Tuning an antibody Fv against a Wbl-type protein

The target is a 4Fe-4S Wbl-type domain-containing protein from Allocatelliglobosispora scoriae, possibly just one domain of it. All structures and binding effects here come from computation, not experiment.

Target sequence: MTDLSHPTKPPFDLADPPEDPPEACVDPVMWATARELLAEHEPVDGVCESCETTYLPCAGRLLADGGLQTACGVTAPTEEFWTHLMRIKAKKKAG

Starting Fv: VH: QVQLVQSGAEVKKPGASVKVSCETSGYTLTSDTASWVRQAPGHGLEWMGWISMNRGRTNYAQKLQGRVTMTTDTSTSTAYMELRSLRSDDTAVYYCARDPVDDNNKLYWGQGTLVTVSS VL: DIQMTQSPSSVSASVGDRVTITCRASQGIFLNLAWFQHKPGKAPKLLIYAAKTLQSGVPSRFSGSGSGTDFTLTISSLQPEDFATYYCQQHYSRYPTFGQGTRLEIK

In silico complex, binder last:
């Protein structure tokens, strides 16, 4: 069998992703990182406090969604994803 | 059906203050925010800030910091925006918008309030 | 602040035409870009959020694309009711900013 192809549909429900990585997950470390980001950006009363925004989905939620899909080979990691992840991590560390 | 009704047009002199109200009807109280956007004549849209309805958490545009106060009255489901030390370039139509949590990504708008600042 | 620059400033087109409006951010904003339609005397209307997601009730002739710094709003077949000014808005930062607007005129 040839190496992995990128699936076009996620092997989980994007609206309610599981806590543990599904069997299709090829990068469990990225899954765990994306799950942490998802939790950090869960809105309270319509506000994401980490992004300081009411405009949802926030940047952190969109990054988490992307990370979960990439961890399952649905999308390839991009420089854009890593750039924004590093900005989010740097912002939290400084604050 | 959700409707946002804003207070009526106002004419103010420079240095005065204005307080615009935005009352929701036909809406069951839920956790959400009220955002304020304005448009001066001949200009584009300008974001002013938002307030969380239940907690009163605010976030204001940097250029308006110190001149704007947003408040709520949850018993009447009303958001307020007060702009102080008015200048002629504050002449604009002021809009409120609400984004109820239960109705994901549906943004409801008020009809707009014209505030004219002139000598 | 993140500056949003729209192009063109205005466009004149006929009913049935394909119209493309662009929006460029001064720094990367990932997918945190919305498109609004604004007609005189009416409140703004959200068309697209998260760069590409069509808001409920918006006709399918509207679509969005892009990520990072370069974004596009496309109207696949222009209708008479599409005469309006269109704004992009980033909400990546805690201080959302609008583009300057693109005025769409129907020939």
């Amino acid at each position: 069998m040839t190496d992995l192809s990128h699936p076009t549909k996620p092997p989980f429900d994007l609206a309610d992703p599981p806590e543990d990585p599904p069997e299709a997950c090829v990068d469990p470390v990225m899954w765990a990182t994306a799950r942490e980001l998802l939790a950090e950006h869960e809105p309270v009363d319509g506000v994401c406090e980490s992004c300081e925004t009411t405009y949802l989905p926030c940047a952190g939620r969109l990054l988490a969604d992307g990370g979960l899909q990439t961890a399952c080979g649905v999308t390839a990691p991009t420089e854009e994803f890593w750039t924004h992840l590093m900005r989010i991590k740097a912002k939290k560390k400084a604050g | 059906q959700v409707q946002l009704v804003q207070s009526g047009a106002e004419v103010k002199k420079p240095g005065a203050s204005v307080k615009v109200s935005c009352e929701t009807s036909g809406y069951t109280l839920t956790s959400d925010t009220a955002s304020w956007v304005r448009q001066a004549p001949g200009h584009g849209l300008e974001w002013m800030g938002w307030i969380s309805m239940n907690r009163g958490r605010t976030n204001y545009a940097q250029k308006l910091q110190g001149r704007v106060t947003m408040t709520t009255d949850t018993s009447t489901s009303t958001a307020y925006m007060e702009l102080r030390s008015l200048r002629s370039d504050d002449t604009a139509v002021y809009y409120c918008a609400r984004d109820p949590v239960d109705d994901n990504n549906k943004l409801y708008w008020g009809q707009g309030t014209l505030v004219t600042v002139s000598s | 602040d993140i500056q949003m620059t729209q192009s063109p400033s205005s466009v004149s087109a006929s009913v049935g035409d394909r119209v493309t409006i662009t929006c460029r951010a001064s720094q990367g904003i990932f997918l945190n870009l919305a498109w609004f339609q604004h007609k005189p005397g009416k409140a703004p209307k959200l068309l697209i959020y998260a760069a590409k997601t069509l808001q409920s009730g918006v006709p399918s002739r509207f679509s969005g694309s892009g990520s990072g710094t370069d974004f596009t709003l496309t109207i696949s077949s222009l209708q008479p009711e599409d005469f309006a000014t269109y704004y992009c808005q980033q909400h990546y930062s805690r201080y959302p900013t609008f583009g300057q607007g693109t005025r769409l005129e129907i020939k």

H: and L: mark the binder's heavy and light chains, each numbered sequentially, and unprefixed residues belong to the target. The heavy chain starts out against an acidic loop, with arginines pairing with D45, E49 and E52. Both chains meet Y55, and the light chain continues onto the helices carrying A59, L62, L63, E80 and H84.

1. H:R55N replaces a CDR-H2 arginine that leans on D45 and forms a salt bridge with it. The substitution is predicted to hurt binding. The candidate has no reliable pose, but a short, neutral asparagine would be unable to keep that charge pair.

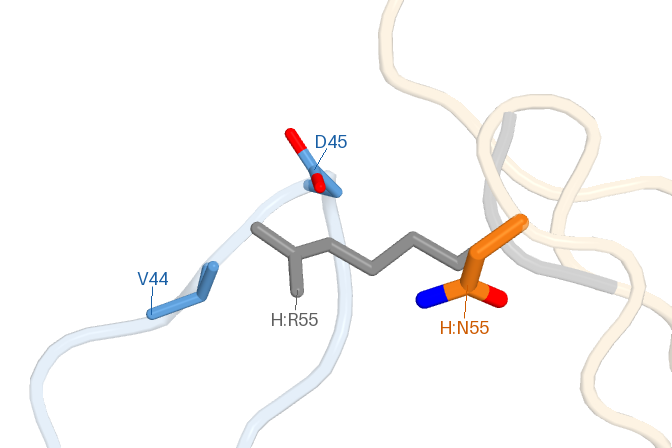
H:R55N near V44 and D45, with the old side chain gray, the new one orange and target residues blue. The close-ups each come from a single predicted structure, whose polar contacts are dashed; the discussion ignores those that don't recur across predictions.

2. L:F30Y changes a CDR-L1 ring that rests against L62, L63, E80 and H84, with a backbone hydrogen bond to H84. With it, the binder is predicted to hold the target more firmly. Tyrosine keeps those contacts and also reaches F81, probably filling this helical patch more completely. It is carried forward.

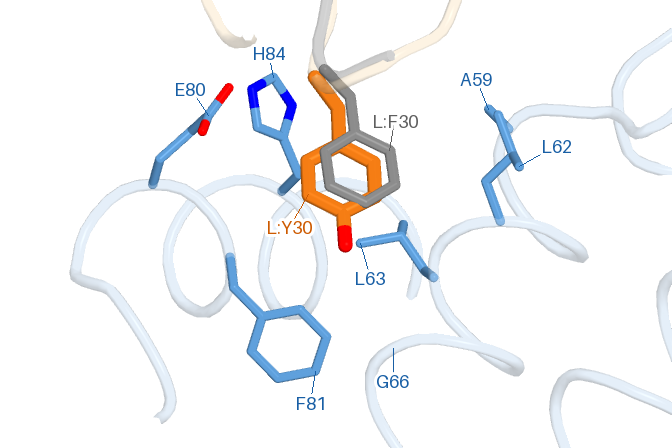
L:F30Y among L62, L63, E80, F81 and H84.

3. H:S52G+H:D99L alters a CDR-H2 serine that grazes D45 and V47, and a CDR-H3 aspartate with no lasting target contact. This form performs far worse in the model than the best design so far. No dependable pose emerges. Glycine might loosen CDR-H2, but the substitutions cannot be judged separately here.

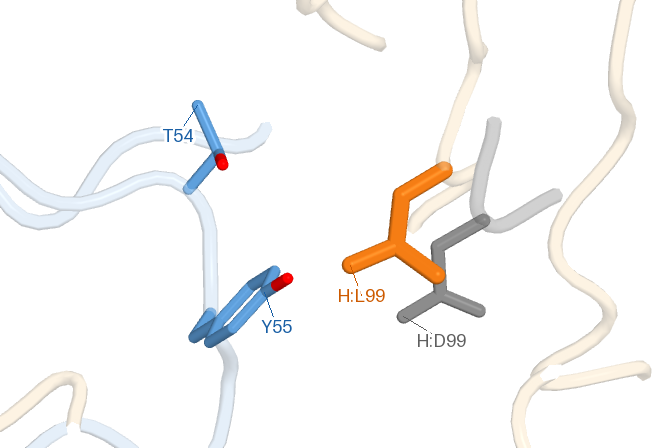
H:D99L beside T54 and Y55.

4. L:Y30F+L:R94K removes the hydroxyl from the ring on the helical patch and swaps the CDR-L3 arginine paired with E52. The combination is predicted to weaken binding. Lysine keeps the salt bridge, while phenylalanine loses F81 and the backbone bond to H84. Given candidate 2, the ring change is the likelier cause.

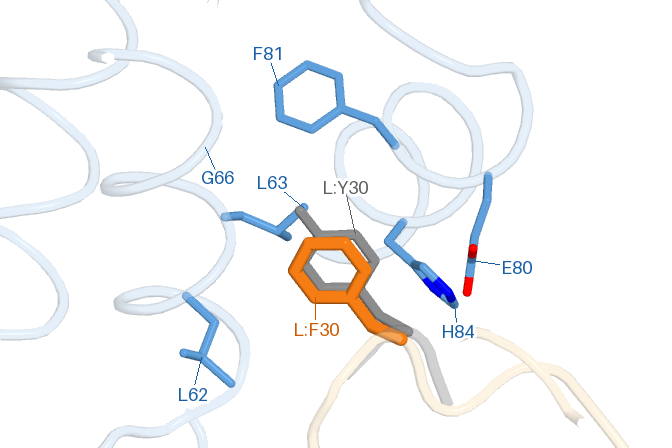
L:Y30F against L62, L63, F81 and H84.

5. H:S31N replaces a CDR-H1 serine hydrogen-bonded to D45. The binder is expected to hold the target about as firmly. A backbone-to-backbone bond with G46 takes the old bond's place, and H:R55 no longer nestles against D45. The trade seems roughly even, and the serine stays.

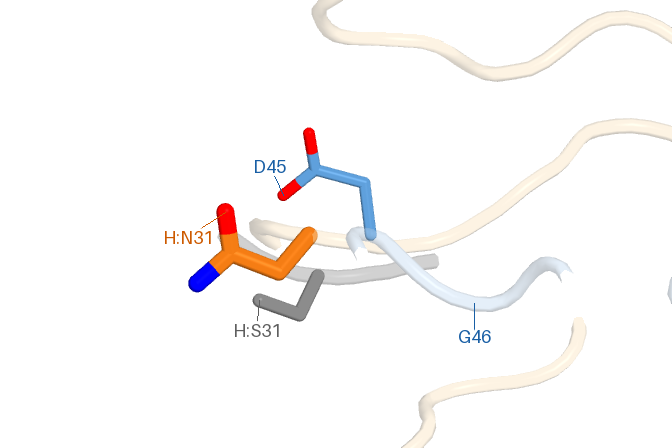
H:S31N next to D45 and G46.

6. L:G28F puts a ring on a CDR-L1 glycine that only brushes H84 and R87. Its predicted binding falls far below that of the best design so far. The pose is uncertain, so contacts offer no explanation. The loop may need glycine's backbone freedom or lack room for a ring.

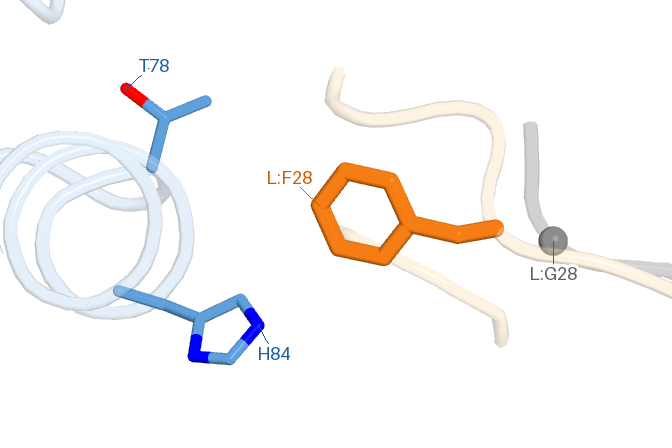
L:G28F near T78 and H84.

7. H:S52L+H:N54S changes CDR-H2 residues that lightly touch D45 and, for the serine, V47. The pair is predicted to hurt binding. Leucine now presses against D45 and the new serine only skims it. Meanwhile H:T33 loses its bond to T54, H:W50 leaves T53, and H:R55 loses its packing against D45. Added bulk may be displacing these neighbors, though neither substitution is isolated.

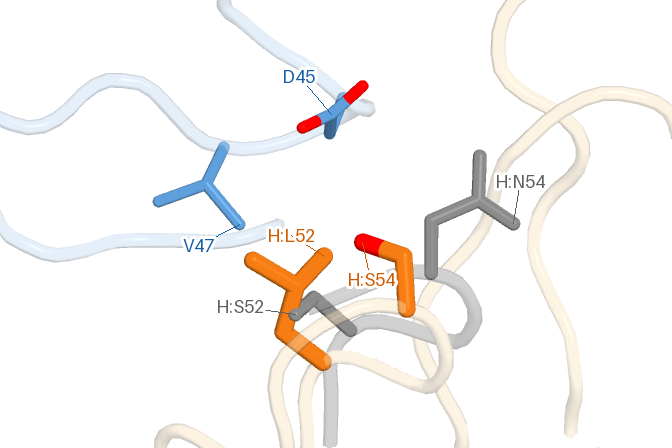
H:S52L+H:N54S beside D45 and V47.

8. H:T33D+L:R94L replaces the CDR-H1 threonine that touches and hydrogen-bonds to T54, along with the arginine paired with E52. The modelled hold on the target is much weaker, and no trustworthy pose results. Either substitution could be responsible: one brings negative charge toward an acidic loop, and the other removes a positive charge from it.

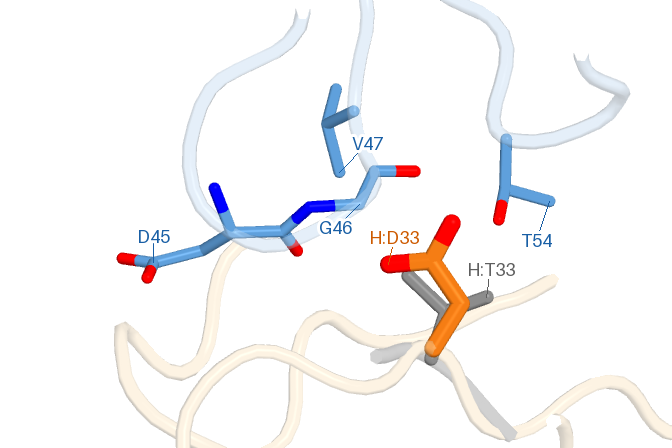
H:T33D laid onto the earlier design's pose, with D45, G46, V47 and T54.

9. H:S52I+L:Y30L replaces the serine skimming D45 and V47, and the tyrosine covering L62, L63, E80, F81 and H84. This form is computed to do far worse than the best design so far. Its placement is unresolved. Isoleucine could crowd the loop, leucine could cover the helices less well than a ring, or both.

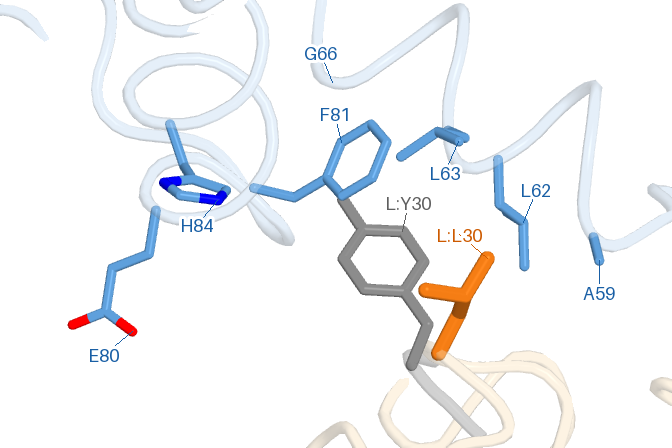
L:Y30L facing L62, L63, F81 and H84.

10. L:N32V replaces a CDR-L1 asparagine that sits against A59 and hydrogen-bonds to its backbone. The substitution is predicted to help binding. Valine touches both A59 and L62, and this nonpolar surface plausibly suits it better than an amide. Elsewhere, H:W50 reaches E52, and H:N59 and L:H91 bond to the backbones of E52 and P57 respectively. L:S67 and L:G68 release E80, and H:R55 packs less against D45. The valine is carried forward.

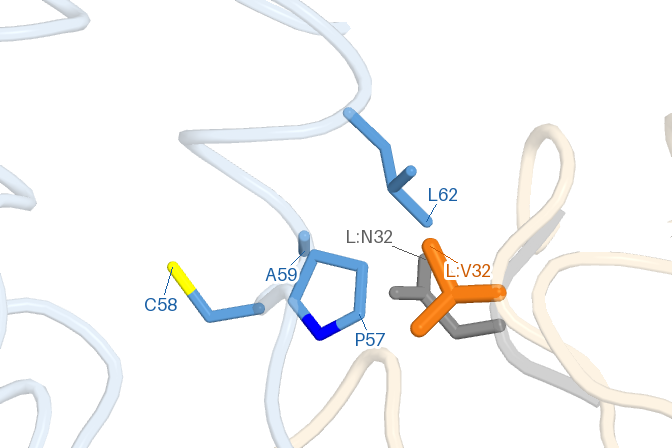
L:N32V with P57, C58, A59 and L62.

11. H:W50S shrinks the CDR-H2 tryptophan spanning V47, E52, T53 and T54. The binder is predicted to grip the target far less firmly. Serine touches and hydrogen-bonds only to T54. Although H:R57 now meets V47, the H:R55 bridge to D45 goes, as do the H:N59 bond to E52 and the L:Y49 contact with P57. The broad indole appears to seat the whole loop.

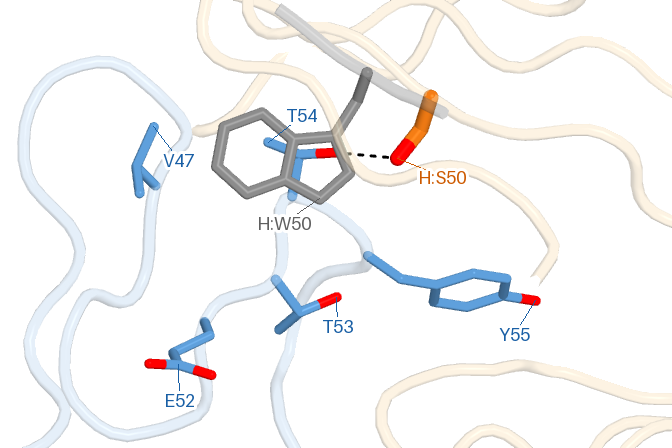
H:W50S against V47, E52, T53 and T54.

12. L:H91V replaces a CDR-L3 histidine that lies against Y55 and bonds to the P57 backbone. In the model, this form performs far worse than the best design so far. Valine still touches Y55 but cannot make the bond. H:W47 and L:Q89 lose contacts with Y55, and H:N59 lets go of E52. The histidine ring probably helps shape the pocket around Y55.

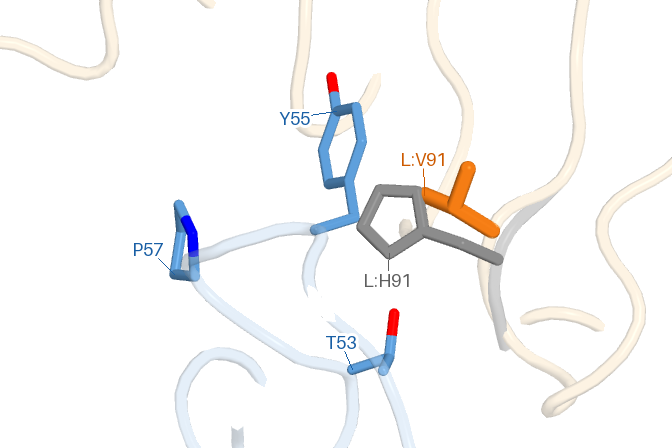
L:H91V near T53, Y55 and P57.

13. H:R55S removes the arginine that now bridges to both D45 and E49. This is predicted to hurt binding badly. Serine makes no persistent contact, and H:W50 and H:N59 come away from E52, although L:L31 picks up P77. Together with candidate 1, this suggests the position needs reach and positive charge.

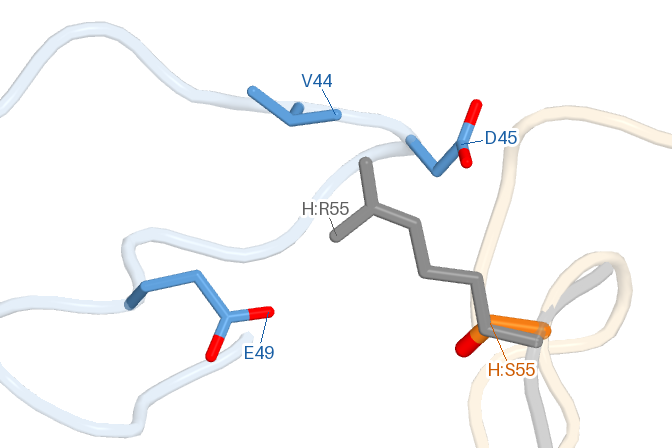
H:R55S with V44, D45 and E49.

14. H:D99L+L:Y92D changes the CDR-H3 aspartate, now just grazing T54, and a CDR-L3 tyrosine that contacts A59 and H84 and hydrogen-bonds to the latter. The binder is expected to hold the target more firmly. Leucine lightly touches T54 and Y55, while the new aspartate keeps only the H84 bond. H:S35 and H:W47 gain bonds to Y55 as L:Q89 loses its own, L:Y30 regains F81, and H:W50 and H:N59 leave E52. Removing a charge near Y55 may help, as may placing one near H84 and R87, but the credit cannot be divided. Both are carried forward, and the leucine's presence here casts suspicion on H:S52G in candidate 3.

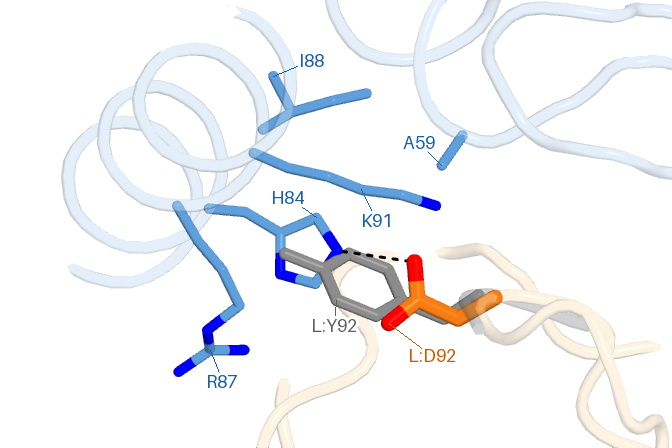
L:Y92D near A59, H84, R87 and K91.

15. H:N105I+L:H91N replaces a CDR-H3 asparagine that brushes L56 and P57, and the histidine against Y55. Predicted binding is worse than for the best design so far. Isoleucine finds no stable contact, while the new asparagine still touches Y55. That tyrosine gains L:V32, L:A34 and L:A50 as partners but loses its bonds to H:S35 and H:W47, and H:T33 loses its bond to T54. Y55 seems to shift toward the light chain, perhaps for want of the histidine ring, though H:N105I may contribute.

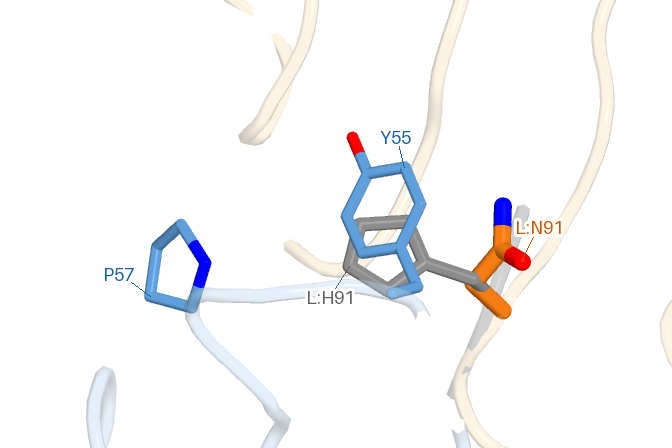
L:H91N beside Y55 and P57.

16. L:R94K, this time alone, replaces the arginine that lies against E52 and pairs with it. It is predicted to make little difference to binding. Lysine preserves both interactions, so either long cation seems adequate, which supports blaming L:Y30F in candidate 4. The arginine stays.

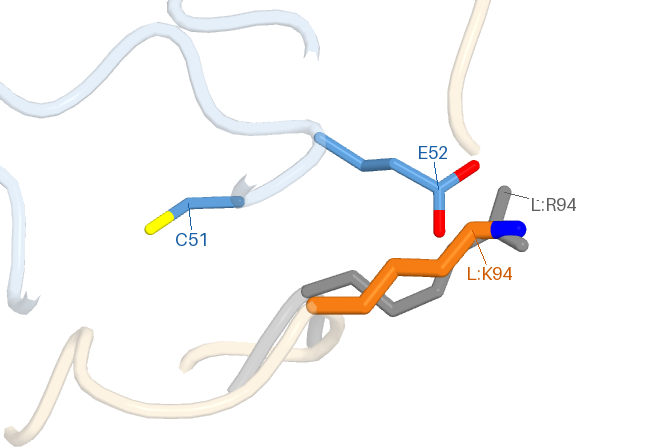
L:R94K next to C51 and E52.

The best design overall is candidate 14, carrying H:D99L+L:F30Y+L:N32V+L:Y92D. It is predicted to bind far better than the start, with a confidently modelled interface.

Final Fv: VH: QVQLVQSGAEVKKPGASVKVSCETSGYTLTSDTASWVRQAPGHGLEWMGWISMNRGRTNYAQKLQGRVTMTTDTSTSTAYMELRSLRSDDTAVYYCARLPVDDNNKLYWGQGTLVTVSS VL: DIQMTQSPSSVSASVGDRVTITCRASQGIYLVLAWFQHKPGKAPKLLIYAAKTLQSGVPSRFSGSGSGTDFTLTISSLQPEDFATYYCQQHDSRYPTFGQGTRLEIK

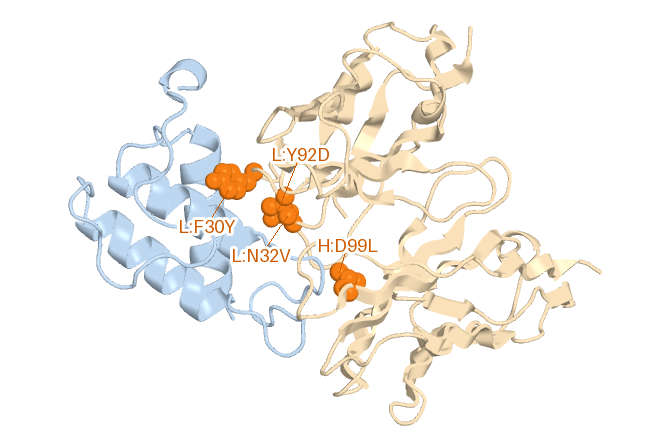
The final complex, with the target pale blue, the binder pale orange and side chains that differ from the start as orange spheres.

Along the target's acidic loop, the predictions favor long, positive side chains: H:R55 toward D45 and E49, H:R57 (never varied) toward E49 and E52, and arginine or lysine at L:94 toward E52. They also favor the broad H:W50 ring across V47, T53 and T54, with H:T33 bonding to T54. Y55 sits between the chains, held by H:S35, H:W47, L:H91 and L:P96, and does best with the histidine retained. On the helices, the preference is for tyrosine at L:30 against L62, L63, F81 and H84, and a compact nonpolar valine at L:32 against A59 and L62. H:L99 and L:D92 are supported only as a pair.

The predictions argue against short, neutral replacements for H:R55, shrinking H:W50 or L:H91, and bulk at L:G28. Changing H:S52 or putting an acid at H:33 also looks risky, though those were only tried alongside other substitutions.